# Reading a nanobody interface on ribosomal protein eL31

The starting design is a nanobody directed at eL31, a protein of the archaeal large ribosomal subunit.

Target sequence: MEIVDEKFYTINLRDVWNAPRIKRAPKAVKLVKDFVKRRMKVDDVKISNAVNEEIWKRSIKKPPRKIKIRAVKDKEGQVIVFHPKGA

Starting nanobody: DVQLVESGGGLVQPGGSLRLSCAASGDISSFNVMGWYRQAPGKQRELVATIFRGGKTKYADSVKGRFTISRDNAKNTVYLQMNSLRPEDTAVYYCNALRVRDPNDIGSYWGQGTLVTVSS

Predicted structure:
Amino acid sequence: MEIVDEKFYTINLRDVWNAPRIKRAPKAVKLVKDFVKRRMKVDDVKISNAVNEEIWKRSIKKPPRKIKIRAVKDKEGQVIVFHPKGA
Amino acid sequence: DVQLVESGGGLVQPGGSLRLSCAASGDISSFNVMGWYRQAPGKQRELVATIFRGGKTKYADSVKGRFTISRDNAKNTVYLQMNSLRPEDTAVYYCNALRVRDPNDIGSYWGQGTLVTVSS
Repeated sequence: MEIVDEKFYTINLRDVWNAPRIKRAPKAVKLVKDFVKRRMKVDDVKISNAVNEEIWKRSIKKPPRKIKIRAVKDKEGQVIVFHPKGA
Repeated sequence: DVQLVESGGGLVQPGGSLRLSCAASGDISSFNVMGWYRQAPGKQRELVATIFRGGKTKYADSVKGRFTISRDNAKNTVYLQMNSLRPEDTAVYYCNALRVRDPNDIGSYWGQGTLVTVSS
């Protein structure tokens, strides 16, 4: 992929803790995607296995309250979200 | 596996210049993104400058106009030319090379860092 942009974000996930416990981790994933879609003005956002695992690490009921991510955007408007150090 | 080695750090007076080098053990043409990061004592690592495979560059606001990132594919080396240095630029500088093919195929490589001290 031909990458043309890179961003680093710290995303507040606290609002997902207001959801029913079994929906918190899926809602956190959606929140991360929606955040990146809005900020990088894209419709196509994919999350790496490492970021997904960080959200689910403790349990579906206990996502982290914030998460640090790195995002790269290609010239076709596709974005991949991954861990700041890589993965 | 690619190894990155930073060099060119040192002690310099405010207003001075340094050129950092990031030498790679292999071909850097496969990396989509290469960049320089820095970490001052007691602070988090922050982005300084990025160069994309297509040649586009981006800079942190704090270094725009003073720092220039460049690459030499023949020498497998990325440079950071640092001009008009300030005490606030004092940090360990790290090189990163990133190869992203898809969400599950991400290669990220970091050097060990080179110290830059800007002091009167």

Residues are numbered sequentially along each chain, without an antibody numbering scheme. All structures and binding effects here come from computation, not measurement.

The nanobody sits mostly on the target's β-strands. CDR1 and CDR2 meet the N-terminal stretch from Met1 to Glu6, while framework Tyr37 hydrogen-bonds to target Glu6 and Arg70. CDR3 covers target Val72, Ile80 and Phe82, reaching Asn49 and the C-terminal tail. Each candidate is compared with the parent sequence, the best design so far.

## 1. p.Phe52Arg/p.Lys58Ala/p.Asn104Tyr

In CDR2, Phe52 lies along target Ile3 to Glu6, and Lys58 forms a salt bridge with target Asp5, close to the like-charged Lys7. CDR3's Asn104 hydrogen-bonds to target Asn49. With all three substitutions, predicted binding deteriorates sharply, and no reliable pose emerges. Losing an aromatic surface and a salt bridge together may be too costly.

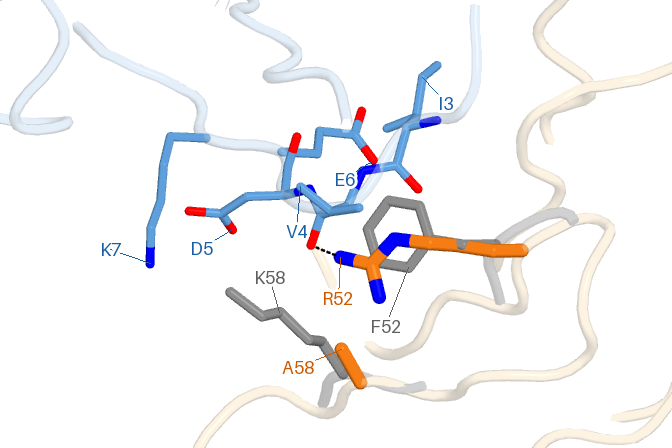
Substitutions p.Phe52Arg/p.Lys58Ala beside target Ile3 to Lys7, with old side chains gray, new ones orange and target residues blue. Only one of the repeated predictions is pictured each time, with dashes for its possible hydrogen bonds; a bond that most other predictions lack is treated as absent in the text.

## 2. p.Asp102Glu/p.Ser108Ala

Both positions are in CDR3: Asp102 grazes target Ile80, while Ser108 hydrogen-bonds to the backbone of target Lys85 and rests on Gly86. This variant is probably a weaker binder than the parent. Glu102 still only grazes Ile80, but Ala108 has no hydroxyl to offer the tail. Framework Trp110 and Gln44 also lose hold of target Lys85 and Lys68, respectively, suggesting a looser edge.

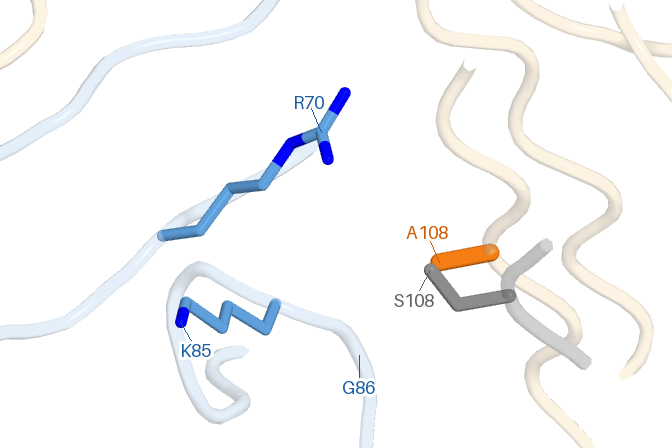
Substitution p.Ser108Ala with target Arg70, Lys85 and Gly86.

## 3. p.Asn96Trp/p.Ser108His

CDR3's Asn96 hydrogen-bonds to target Arg70, and Ser108 holds the tail. With these substitutions, the modelled nanobody grips far less firmly and has no convincing placement. Two rings may crowd a region where small polar groups fit, though either could be responsible.

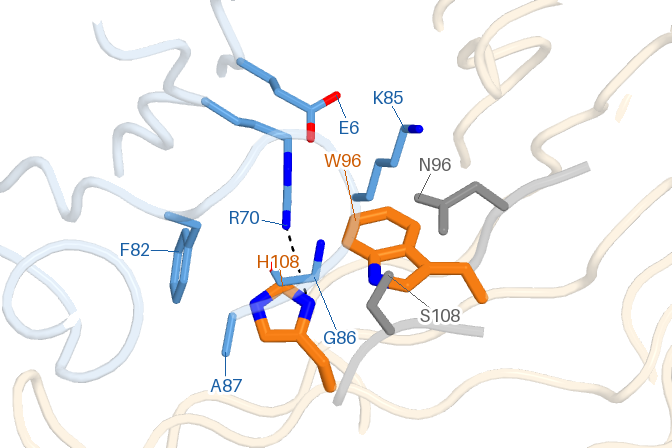
Substitutions p.Asn96Trp/p.Ser108His near target Arg70, Phe82 and Lys85 to Ala87.

## 4. p.Asn32Asp/p.Val100Phe/p.Pro103Glu

CDR1's Asn32 hydrogen-bonds to the backbone of target Met1 and touches Ile3. In CDR3, Val100 nestles among target Met1, Ile3, Val72 and Ile80, and Pro103 leans on target Lys46 and Ile80. The complex is predicted to form much less readily, with its geometry unresolved. Phenylalanine could overfill the valine's site, and both new carboxylates would have hydrophobic neighbours.

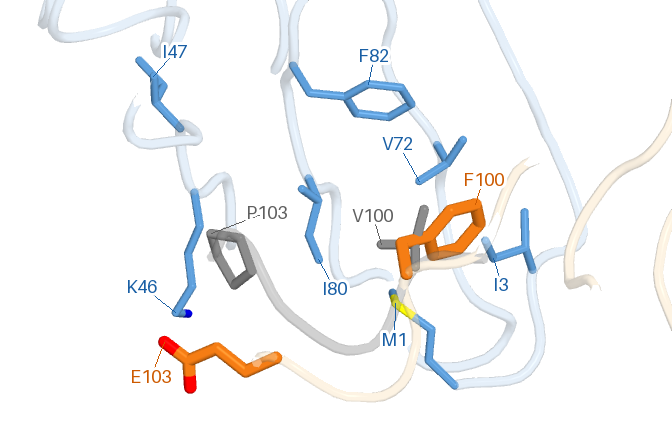
Substitutions p.Val100Phe/p.Pro103Glu laid onto the parent's pose, near target Met1, Ile3, Lys46, Val72 and Ile80.

## 5. p.Lys56Met/p.Val100Leu/p.Asp102Phe

CDR2's Lys56 hydrogen-bonds to the backbone of target Val4. Val100 fills its hydrophobic patch, and Asp102 skirts target Ile80. Our model estimates that these substitutions greatly diminish binding, and it finds no dependable pose. Methionine cannot replace lysine's side-chain hydrogen bond, and the larger CDR3 residues may fit poorly.

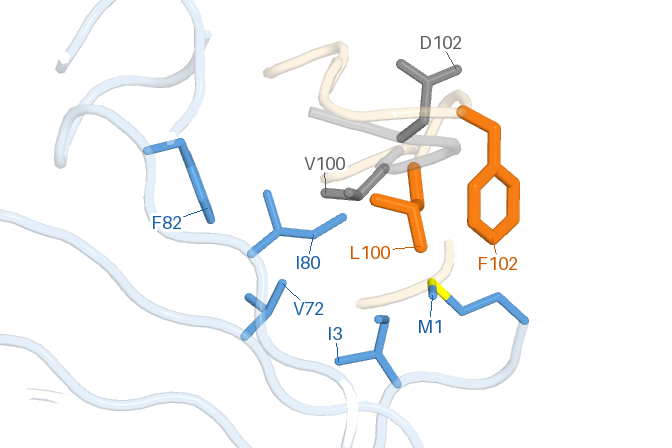
Substitutions p.Val100Leu/p.Asp102Phe beside target Met1, Ile3, Val72, Ile80 and Phe82.

## 6. p.Asp102Tyr

Here only Asp102 changes, a residue in glancing contact with target Ile80. Computed binding falls steeply, leaving no trustworthy pose. So light a contact does not explain the loss. Aspartate may help shape CDR3, a job tyrosine might be unable to do.

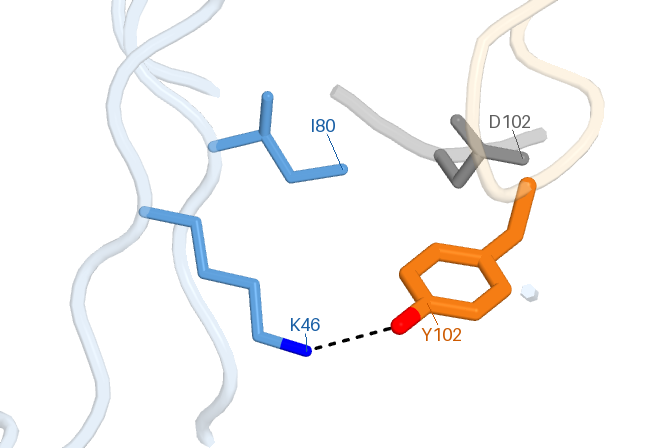
Substitution p.Asp102Tyr near target Lys46 and Ile80.

## 7. p.Val100Tyr

This candidate changes just Val100, the residue surrounded by target Met1, Ile3, Val72 and Ile80. It is expected to be a much weaker binder, and its position on the target is uncertain. The patch probably lacks room for an aromatic ring, consistent with the earlier phenylalanine variant.

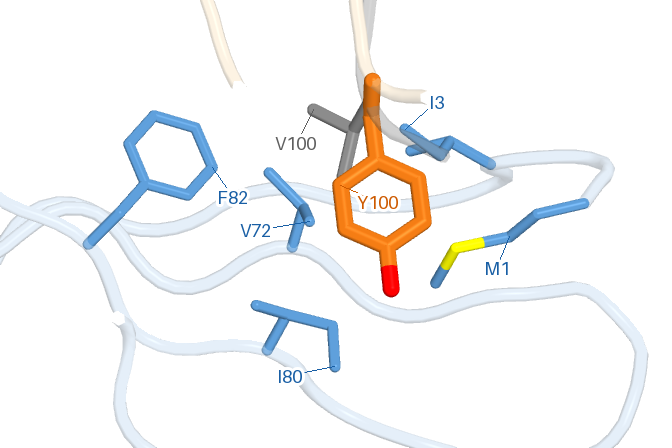
Substitution p.Val100Tyr among target Met1, Ile3, Val72, Ile80 and Phe82.

## 8. p.Arg53Lys/p.Lys58Tyr

CDR2's Arg53 brushes target Met1, and Lys58 pairs with target Asp5. With both replaced, the nanobody holds the target less firmly in the model. Lys53 makes no lasting contact, and Tyr58 merely skims target Val4. The missing salt bridge is a plausible cause, alongside lost hydrogen bonds from Tyr37 to target Arg70 and from Lys56 to target Val4.

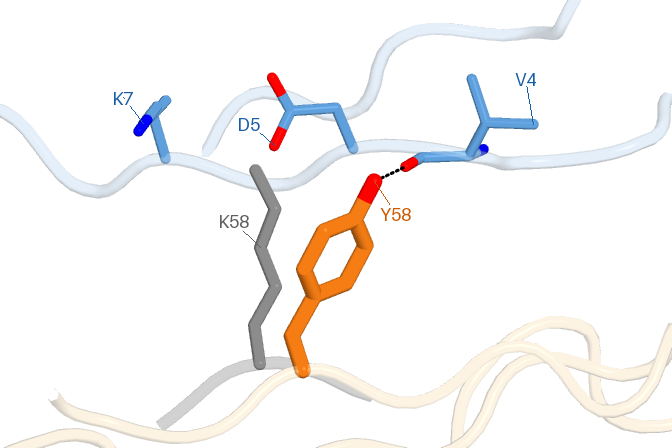
Substitution p.Lys58Tyr beside target Val4, Asp5 and Lys7.

## 9. p.Phe52Met/p.Asn104His

Phe52 covers target Ile3 to Glu6, while Asn104 bonds to target Asn49. After these substitutions, the complex is predicted to form less readily. His104 keeps the hydrogen bond, but Met52 packs only against Val4 and Asp5. A flexible chain seems to cover this strand less well than a flat ring.

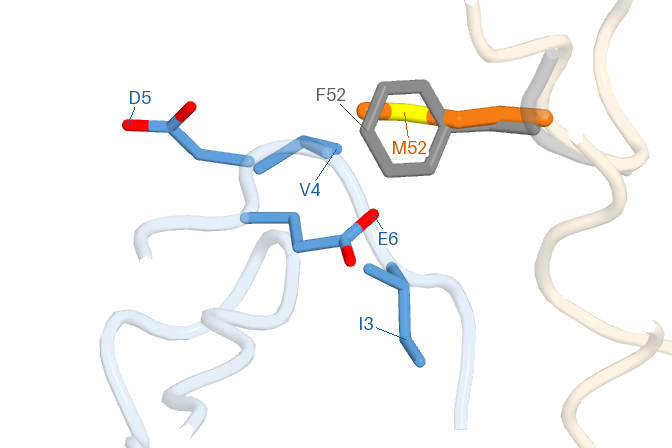
Substitution p.Phe52Met along target Ile3 to Glu6.

## 10. p.Thr50Gly/p.Phe52Met

CDR2's Thr50 hydrogen-bonds to target Glu6, next to Phe52's footprint. Our model estimates that this pair reduces binding. Gly50 has no stable contact, Met52 again covers only target Val4 and Asp5, and Lys56 loses its hydrogen bond. Both methionine variants fare worse, which points toward position 52 without isolating it.

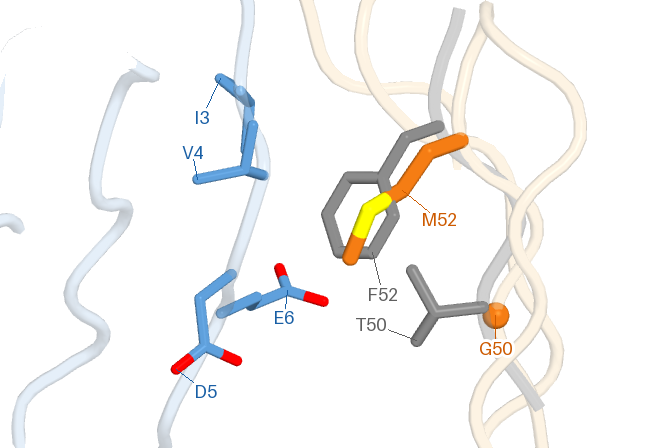
Substitutions p.Thr50Gly/p.Phe52Met along target Ile3 to Glu6.

## 11. p.Pro103Ala

Pro103 presses against target Lys46 and Ile80. With alanine there, predicted binding improves, and this candidate becomes the parent sequence. Ala103 only lightly touches target Lys46 to Asn49 and Ile80, so packing offers no clear explanation. Removing the proline ring may let the loop settle differently.

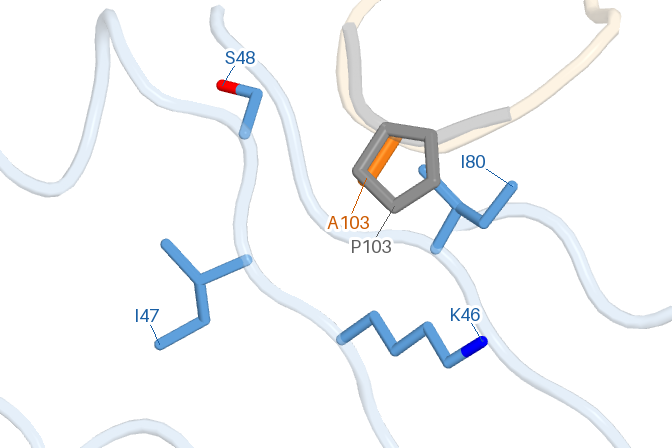
Substitution p.Pro103Ala near target Lys46, Ile47, Ser48 and Ile80.

## 12. p.Thr50Val/p.Ala103Pro/p.Ser108Asn

Thr50 bonds to target Glu6, Ala103 sits lightly by target Lys46 to Asn49, and Ser108 bonds to the backbone of target Lys85. This variant is probably the stronger binder, and all three substitutions carry forward.

Asn108 hydrogen-bonds to target Arg70 and the backbone of His83, Pro84 and Gly86. The restored Pro103 packs as it did originally, Val50 just grazes Glu6, and Val100 now also reaches target Phe82. An amide that both donates and accepts hydrogen bonds suits the exposed tail backbone and nearby arginine. It is the likeliest source of the gain, although it is never tested alone.

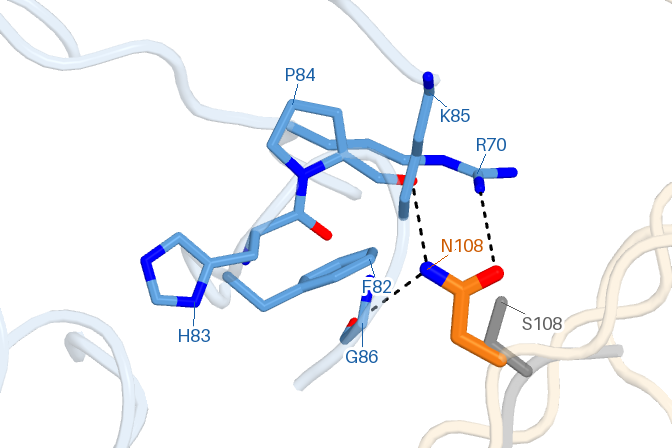
Substitution p.Ser108Asn with target Arg70 and Phe82 to Gly86.

## 13. p.Val100Thr

Val100 now contacts target Met1, Ile3, Val72, Ile80 and Phe82. With threonine, the nanobody is predicted to hold on far less firmly. Thr100 makes only faint contact with Met1, Ile3 and Ile80. Threonine has nearly valine's shape but trades a methyl for a hydroxyl, so this site appears to need nonpolar character as well as the appropriate size.

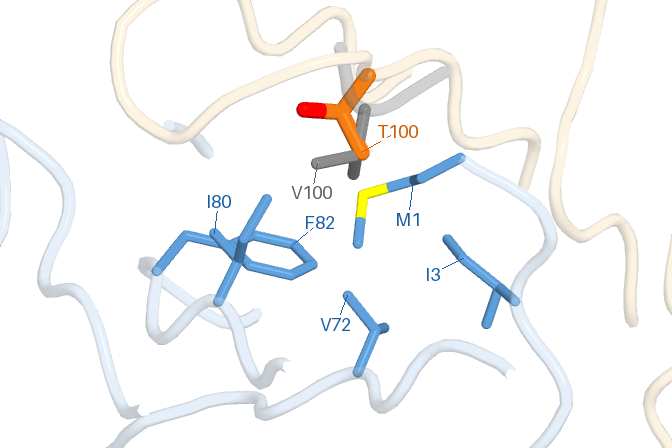
Substitution p.Val100Thr among target Met1, Ile3, Val72, Ile80 and Phe82.

## 14. p.Asn104Tyr

Asn104 hydrogen-bonds to target Asn49. With tyrosine, the modelled complex forms about as readily, and the parent stays. Tyr104 packs against Asn49 instead, so that hydrogen bond looks dispensable. This also suggests that the first candidate suffered mainly from its CDR2 substitutions, though its parent differed.

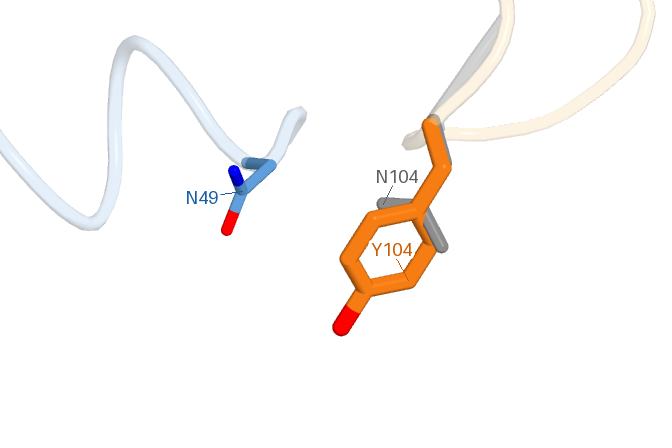
Substitution p.Asn104Tyr beside target Asn49.

## 15. p.Arg53Ala/p.Leu98Tyr/p.Asp102Thr

Arg53 and Asp102 lightly touch target Met1 and Ile80, respectively, while CDR3's Leu98 rests on target Phe82. Our model estimates a large loss of binding and cannot place the nanobody reliably. Tyrosine may be too bulky beside Phe82, but removing Asp102 could also account for the result.

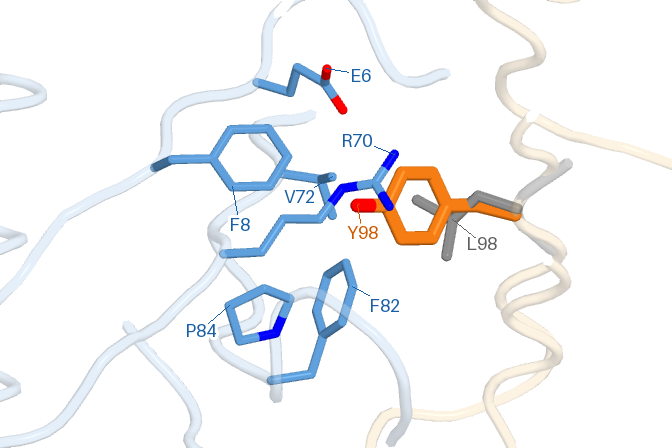
Substitution p.Leu98Tyr laid onto the parent's pose, near target Glu6, Phe8, Arg70, Val72 and Phe82.

## 16. p.Val33Leu/p.Asn104Ser

CDR1's Val33 packs against target Ile3, and Asn104 bonds to target Asn49. Predicted binding improves over the parent, and both substitutions are kept. Leu33 packs against target Glu6, while Ser104 only brushes Asn49 and Pro103 gains contact with target Ser48. Leucine's longer reach or a closer-fitting CDR3 could be responsible.

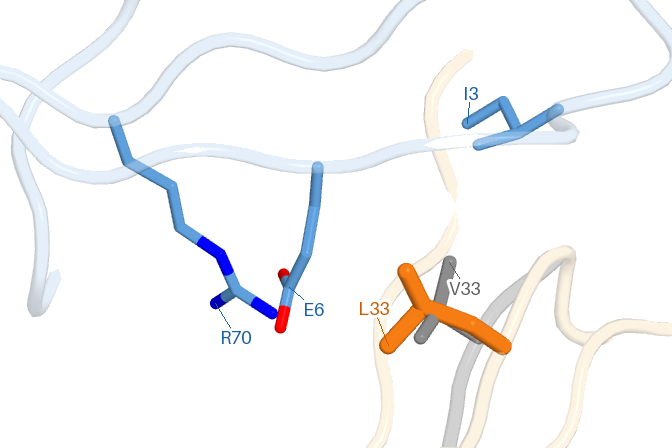
Substitution p.Val33Leu with target Ile3, Glu6 and Arg70.

## What this target wants

The best design is candidate 16, which carries p.Val33Leu/p.Thr50Val/p.Asn104Ser/p.Ser108Asn relative to the start. It has a confidently modelled interface and is predicted to bind far better than the starting nanobody.

Final nanobody: DVQLVESGGGLVQPGGSLRLSCAASGDISSFNLMGWYRQAPGKQRELVAVIFRGGKTKYADSVKGRFTISRDNAKNTVYLQMNSLRPEDTAVYYCNALRVRDPSDIGNYWGQGTLVTVSS

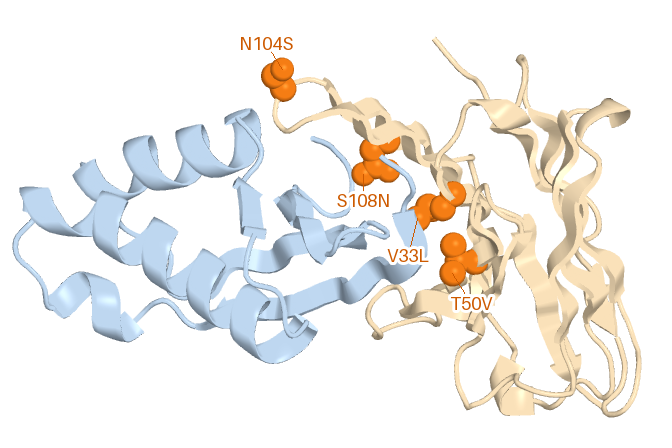
The final complex, with the target pale blue, the nanobody pale orange and side chains that differ from the start as orange spheres.

The predictions favor a compact hydrophobic centre. Nanobody Val100 fits among target Met1, Ile3, Ile80 and Phe82, with Leu98 and Ile106 also resting on Phe82. Along the target's first strand, they favor aromatic Phe52, positive Lys58 opposite Asp5, and Lys56 bonding to the backbone. Around target Arg70 and the tail, the best design uses hydrogen-bonding side chains: Tyr37, Asn96 and Asn108.

Position 104 looks tolerant, position 103 accepts alanine or proline, and position 50 can do without its hydroxyl. The predictions argue against aromatic or polar residues at 100 and, less directly, against rings at 96 and 108 or giving up Phe52 or Lys58. They also favor keeping Asp102: it hardly touches the target, yet every candidate that replaces it is predicted to bind less well.